# Variants of a minibinder against acetolactate synthase

The target was acetolactate synthase from Alphaproteobacteria, possibly a single domain of it.

Target sequence: MTERLTIHFTPAEGAVLRMLGLVERRGYLLRHVTMKEDGGTASLVIDVEPRDSGRRVEVVAQQLGRLIDVNSVNLATPDAGSFS

Starting binder sequence: SKRIERIFQEAVEELIKNGGLSPEAIAILKKLKVRFDFTDDGKIVTVTVVDEQGNTLIITFQTKMKPKLIKELFKIALIFFVFSLANLYRKAAQ

The predicted pose of the binder on its target:
Amino acid sequence: MTERLTIHFTPAEGAVLRMLGLVERRGYLLRHVTMKEDGGTASLVIDVEPRDSGRRVEVVAQQLGRLIDVNSVNLATPDAGSFS
Amino acid sequence: SKRIERIFQEAVEELIKNGGLSPEAIAILKKLKVRFDFTDDGKIVTVTVVDEQGNTLIITFQTKMKPKLIKELFKIALIFFVFSLANLYRKAAQ
Repeated sequence: MTERLTIHFTPAEGAVLRMLGLVERRGYLLRHVTMKEDGGTASLVIDVEPRDSGRRVEVVAQQLGRLIDVNSVNLATPDAGSFS
Repeated sequence: SKRIERIFQEAVEELIKNGGLSPEAIAILKKLKVRFDFTDDGKIVTVTVVDEQGNTLIITFQTKMKPKLIKELFKIALIFFVFSLANLYRKAAQ
């Protein structure tokens, strides 16, 4: 099942590595990553699928929210923002 | 513009030469197919990366982003995609 994380963050060197590295270490496959910058802040929208059953994306969202670069994290399903 | 495609090629070459990837990871990276689609009058680029089994990574960003940031995004996304694929292939072989 594909899950969507929307991350609002302050762009700094290594911020993308820290965010994506956390997601990868939690056992997710990256399906789609979208990055936008606006006025000194940025957003990263990522669509992920668990590589193994039993993964809980809420745990990843909570951990992302603890990163110093991250202002907010929102969790949603990607069918609301399809790229077809 | 061919600028984004060149940055992607440079990212792949840098990963192969000094990205610390195993020979198996390099083999996976070299077999990936890539497509570039420009929309919104060339302001948005979508990069679609696919392995031989149809596993897909899509990267979307503004073309106005600095080349260094674009290259960094490519490298990080590709490393994690290739690493994830290697795990999937190994698990499927068990």

All structures and binding effects described here were computed, and none was tested by experiment.

## 1. Leu73 to Met

The first mutant changed binder Leu73 to Met in helix 3, where leucine grazed target Val16, Val33 and Met35. It was predicted to bind worse than the start, which remained the current lead. Methionine rested against target Met35, but binder Ile59 lost contact with target Val33, suggesting that the longer side chain disturbed nearby packing.

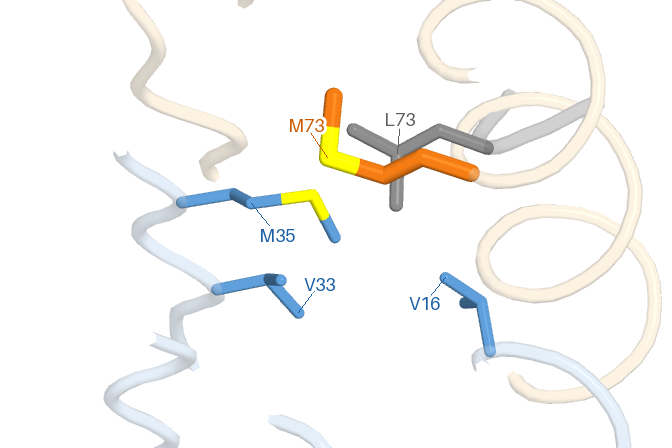
Leu73 to Met near target Val16, Val33 and Met35, with the old side chain gray, the new one orange and target residues blue. Only one of the repeated predictions is pictured each time, with dashes for its possible hydrogen bonds; the text goes by what most predictions agree on, which may be fewer bonds.

## 2. Asn87 to Tyr

Farther along helix 3, binder Asn87, which only brushed target Arg51, became Tyr. This mutant was predicted to bind far better and became the current lead. Tyrosine lay against Arg51 and hydrogen-bonded to its backbone and to target Asp52. Its ring and hydroxyl probably bridged a gap to this loop that asparagine could not.

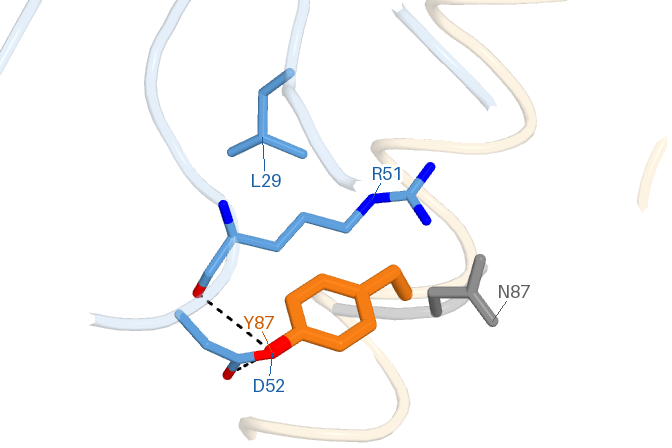
Asn87 to Tyr beside target Leu29, Arg51 and Asp52.

## 3. Ile59 to Arg

In binder strand 3, Ile59 to Arg replaced a side chain that sat against target Val33. The result was far inferior by the score and was discarded. No reliable bound arrangement emerged, possibly because a long, charged residue fitted poorly against this nonpolar surface.

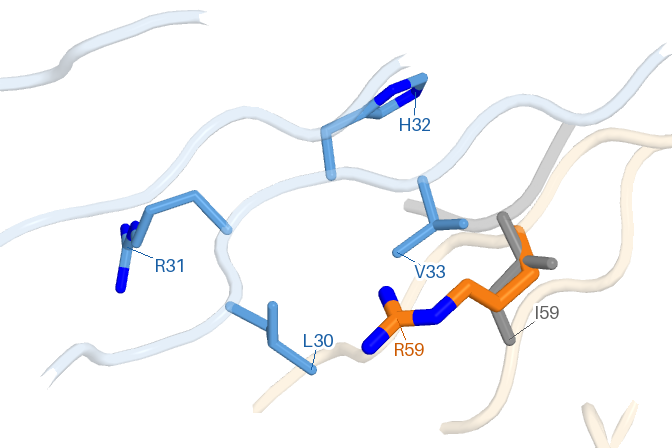
Ile59 to Arg opposite target Leu30 through Val33.

## 4. Phe80 to Asn

Phe80 to Asn removed a ring on binder helix 3 that contacted target Leu20, Val23, Glu24, Tyr28, Leu29 and Leu30. Predicted binding improved, making this the current lead. Asparagine kept the Leu30 contact and hydrogen-bonded to Glu24 and the backbone of Tyr28 and Leu30, while its own backbone bonded to target Arg51. Satisfying these polar groups apparently outweighed the lost packing.

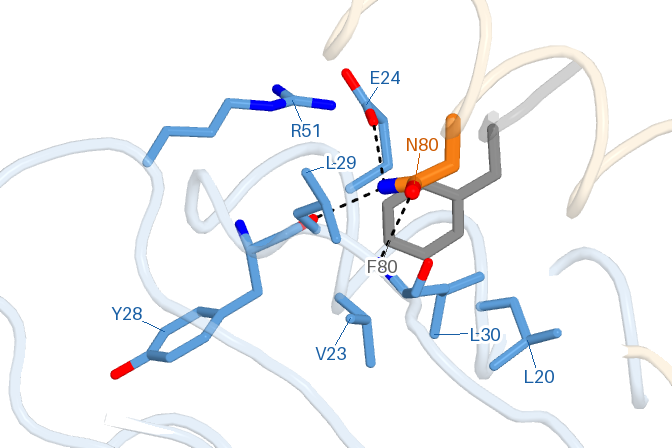
Phe80 to Asn among target Leu20, Glu24, Tyr28, Leu30 and Arg51.

## 5. Asn80 to Tyr

Binder Asn80, with its bonds to target Glu24, Tyr28 and Leu30, was next changed to Tyr. The score was about level, so asparagine stayed. Tyrosine recovered phenylalanine's broad packing and also hydrogen-bonded to the backbone of Glu24 and Tyr28. Bonding to the target backbone therefore seemed to matter more here than size.

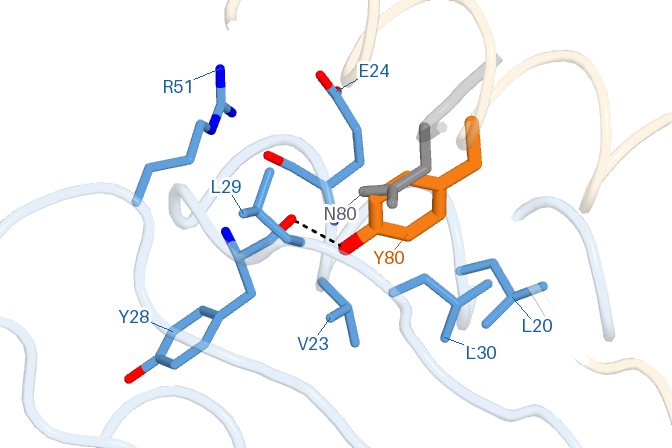
Asn80 to Tyr with target Leu20, Val23, Glu24 and Tyr28 through Leu30.

## 6. Thr60 to Leu

Thr60 to Leu altered a binder strand 3 residue that hydrogen-bonded to target His32, touched Thr34 and paired backbones with Val33 and Met35. The mutant was predicted to bind far worse and was dropped. It could not be placed on the target with confidence. Leucine lacks threonine's hydroxyl and strand-favoring branched shape, but whether either loss was responsible remained uncertain.

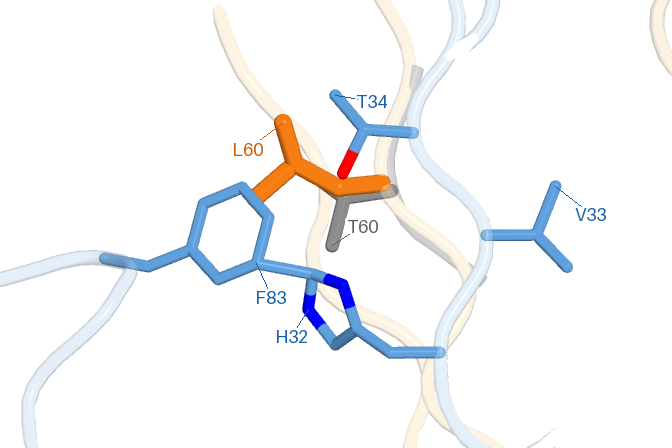
Thr60 to Leu facing target His32, Val33 and Thr34.

## 7. Ile58 to Thr and Lys68 to Leu

This mutant combined Ile58 to Thr in binder strand 3 with Lys68 to Leu in helix 3. Ile58 leaned on target His32 and paired backbones with Arg31 and Val33, while Lys68 skimmed target Glu13. The pair was inferior by the score, and neither edit was kept.

Thr58 preserved the pairing and gained a hydrogen bond to His32, but binder Thr60 lost its own. Leu68 made no lasting contact, and binder Leu69 parted from target Val16. The threonines may have competed for His32, although neither edit was tested alone.

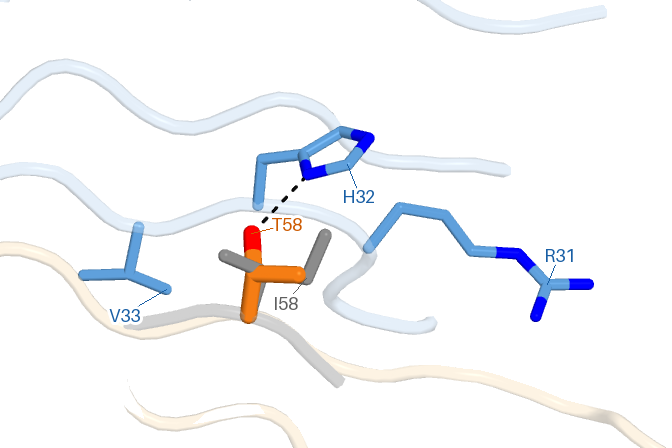
Ile58 to Thr alongside target Arg31, His32 and Val33.

## 8. Thr56 to Gln

Binder Thr56, in strand 3 and scarcely reaching target Arg31, became Gln. Predicted binding was essentially unchanged, and the current lead stood. Glutamine made the same marginal contact, so its extra length appeared to add nothing.

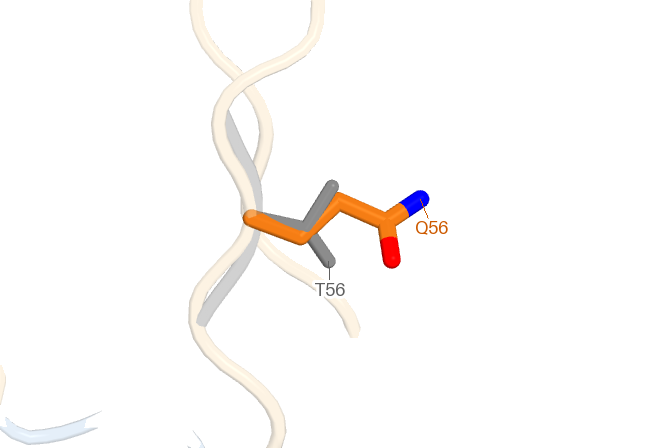
Thr56 to Gln, with no target residue near enough to draw.

## 9. Thr56 to Lys

Thr56 to Lys put a positive charge at the same binder position, on the fringe of target Arg31. The mutant scored much like the current lead and was set aside. Lysine also only grazed Arg31, probably too loosely for the like charges to matter.

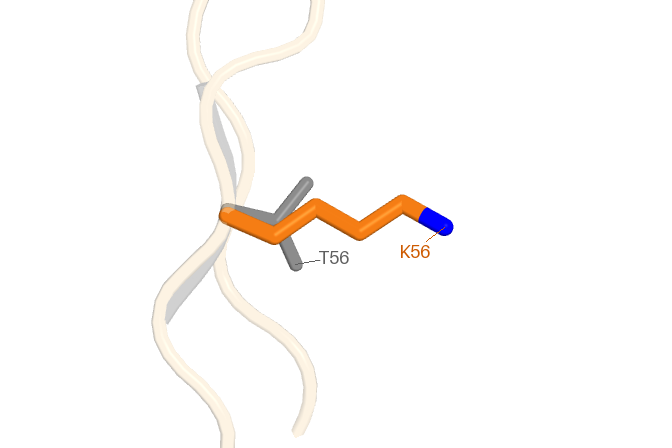
Thr56 to Lys, with the target too distant to appear.

## 10. Ile76 to Ala and Phe83 to Val

Ile76 to Ala and Phe83 to Val shrank two side chains on binder helix 3. Ile76 had touched target Leu17, Leu20 and Gly21, and Phe83 had touched target Glu24. Superior by the score, this mutant became the current lead.

Ala76 nestled against target Val16, Leu17 and Leu20, and Val83 still met Glu24. Binder Glu72 gained a hydrogen bond to the backbone of target Ala15, and binder Leu57 and Ile59 picked up contacts with target Arg31 and Val33, respectively, although binder Asn80 lost its bond to Glu24. Less bulk may have let the helix seat better, but neither edit could be credited individually.

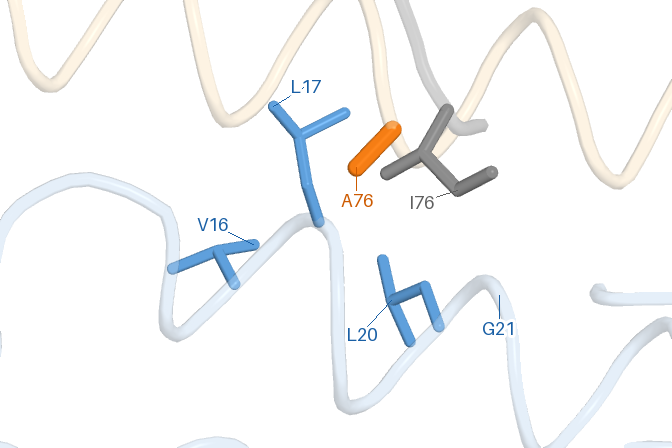
Ile76 to Ala against target Val16, Leu17, Leu20 and Gly21.

## 11. Leu69 to Ile

Leu69 to Ile reshaped a binder helix 3 residue resting on target Met35. The prediction hardly moved, and leucine was retained. Isoleucine kept the Met35 contact, as might be expected from its similar size and chemistry.

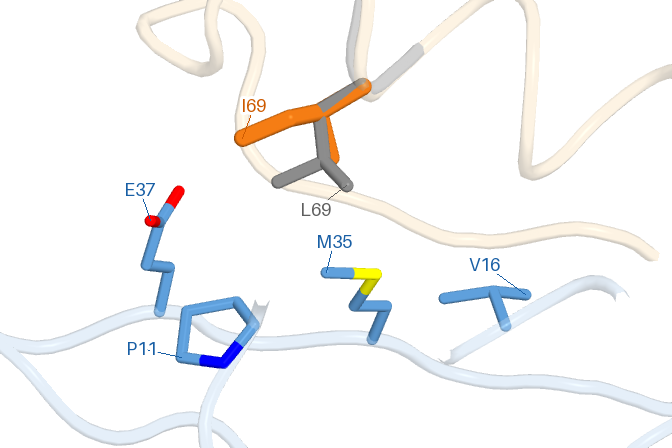
Leu69 to Ile near target Pro11, Val16, Met35 and Glu37.

## 12. Asn80 to Asp

Binder Asn80, now touching target Glu24 and Leu30 and bonded to the backbone of Tyr28 and Leu30, became Asp. The mutant was predicted to bind about equally well and was not adopted. Aspartate lost the Tyr28 bond but kept the one to Leu30 and added contact with target Leu29, which apparently sufficed.

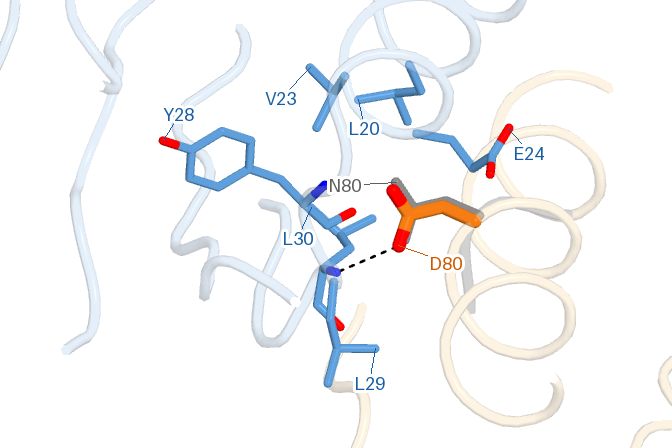
Asn80 to Asp amid target Glu24, Tyr28, Leu29 and Leu30.

## 13. Leu69 to Glu

Leu69 to Glu introduced a charge where the binder touched target Met35. By the score it made little difference, so the current lead held. Glutamate gave up that contact and sat near the like charge of target Glu37, while binder Glu72 lost a bond to the backbone of target Leu17. The contacts did not explain why this was tolerated.

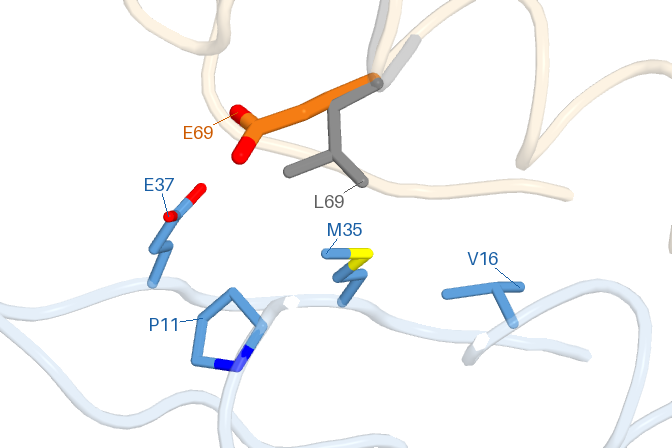
Leu69 to Glu with target Pro11, Val16, Met35 and Glu37.

## 14. Val83 to Glu and Ser84 to Trp

Binder helix 3 received both Val83 to Glu and Ser84 to Trp. Val83 had contacted target Glu24, while Ser84 had touched target Leu29 and Arg51 and hydrogen-bonded to the latter. Predicted to bind worse, the mutant was left behind.

Glu83 hardly reached Glu24, and Trp84 kept serine's packing without its hydrogen bond. Binder Tyr87 lost its bond to target Asp52, and binder Leu57 and Phe81 lost contact with target Arg31 and Leu29, respectively. Charge repulsion, crowding by tryptophan or both could have been responsible.

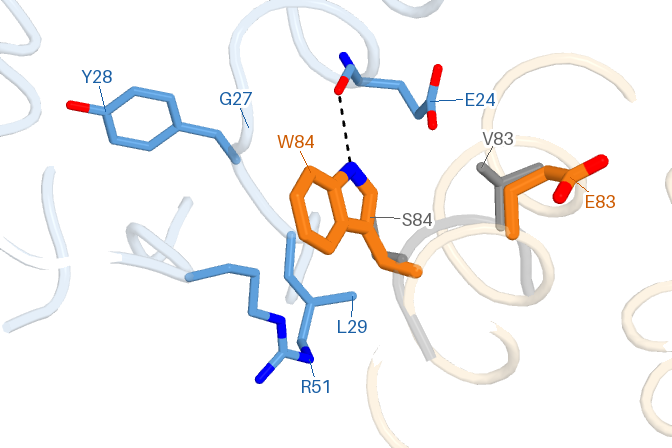
Val83 to Glu and Ser84 to Trp beside target Glu24, Leu29 and Arg51.

## 15. Glu72 to Asp

Glu72 to Asp shortened a binder helix 3 side chain that hydrogen-bonded to the target backbone from Gly14 through Leu17, at the start of a helix. Predicted binding stayed similar, and glutamate remained. Aspartate kept only packing against Leu17, while binder Leu69 gained contact with target Pro11. The lost bonds may have contributed less than the structure suggested.

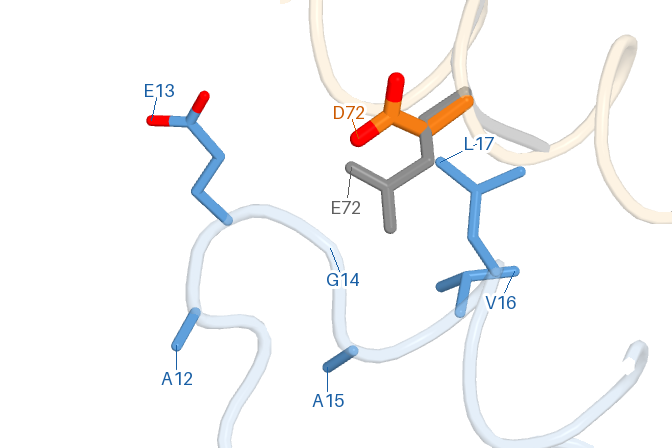
Glu72 to Asp next to target Ala12 through Leu17.

## 16. Ile58 to Thr and Thr60 to Arg

Ile58 to Thr and Thr60 to Arg changed the binder residues paired with the target strand. Both had contacted target His32, and Thr60 also touched Thr34. The mutant roughly tied with the current lead and was not carried forward.

Backbone pairing survived, Arg60 lay against Thr34, and Thr58 now supplied the hydrogen bond to His32. Threonine was thus dispensable at position 60 in this setting, perhaps because position 58 took over that bond.

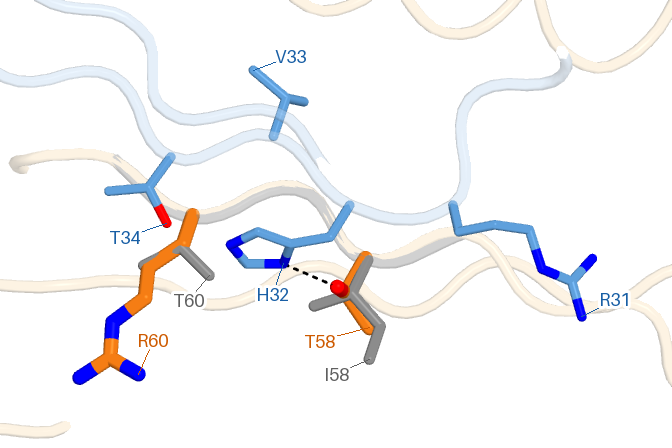
Ile58 to Thr and Thr60 to Arg across from target Arg31 through Thr34.

## 17. Lys64 to Ser

In a binder loop, Lys64 to Ser trimmed a residue in glancing contact with target Glu37. No appreciable change in binding was predicted, and lysine stayed. Serine had no persistent partner, suggesting that the nearby opposite charges had contributed little.

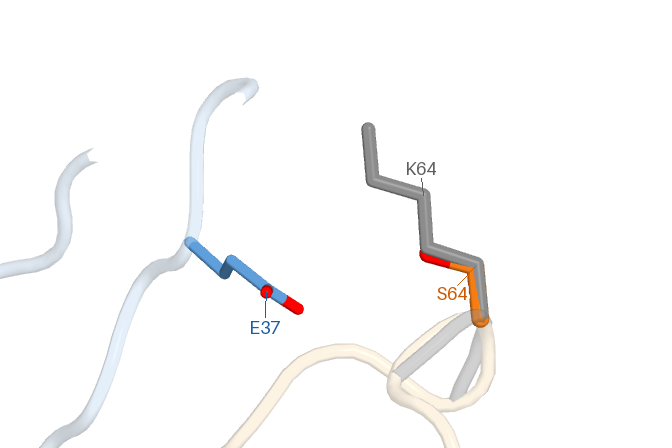
Lys64 to Ser near target Glu37.

## 18. Thr56 to Tyr and Lys68 to Asn

Thr56 to Tyr and Lys68 to Asn replaced binder residues that brushed target Arg31 and Glu13, respectively. The score was comparable, leaving the current lead in place. Tyr56 lay against Arg31 and made a backbone hydrogen bond to it, while Asn68 found no stable contact. Binder Leu69 gained contact with target Pro11, but binder Leu57 and Leu73 lost theirs with target Arg31 and Val33, so gains and losses may have canceled.

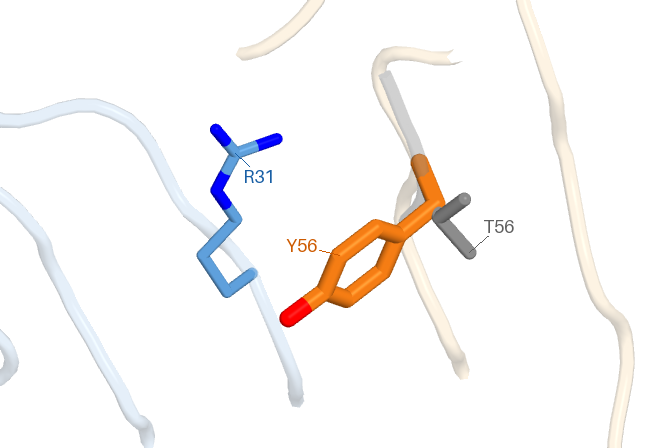
Thr56 to Tyr beside target Arg31.

## What the predictions favored

The best design overall was mutant 10, predicted to bind far better than the start and with a confidently modeled interface. It carried Ile76 to Ala, Phe80 to Asn, Phe83 to Val and Asn87 to Tyr.

Final binder sequence: SKRIERIFQEAVEELIKNGGLSPEAIAILKKLKVRFDFTDDGKIVTVTVVDEQGNTLIITFQTKMKPKLIKELFKAALINFVVSLAYLYRKAAQ

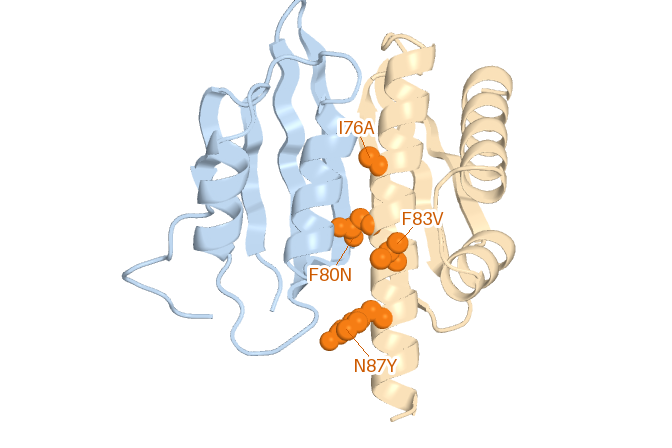
The final complex, with the target pale blue, the binder pale orange and side chains that differ from the start as orange spheres.

Binder strand 3 and helix 3 carried most of the modeled interface. On the strand, the predictions favored backbone pairing through positions 58 and 60, nonpolar isoleucine at 59 against target Val33, and a threonine able to bond to target His32.

On the helix, they favored tyrosine at 87 to reach target Arg51 and Asp52, and a side chain at 80 that could hydrogen-bond to the target backbone, whether Asn, Asp or Tyr. They also preferred leucine at 73 and the smaller Ala76 and Val83 as a pair. Binder positions 56, 64, 69 and 72 tolerated the replacements tried without predicted gain.

The predictions argued most strongly against arginine at 59 and leucine at 60. They also disfavored methionine at 73, Thr58 combined with Leu68, and Glu83 combined with Trp84.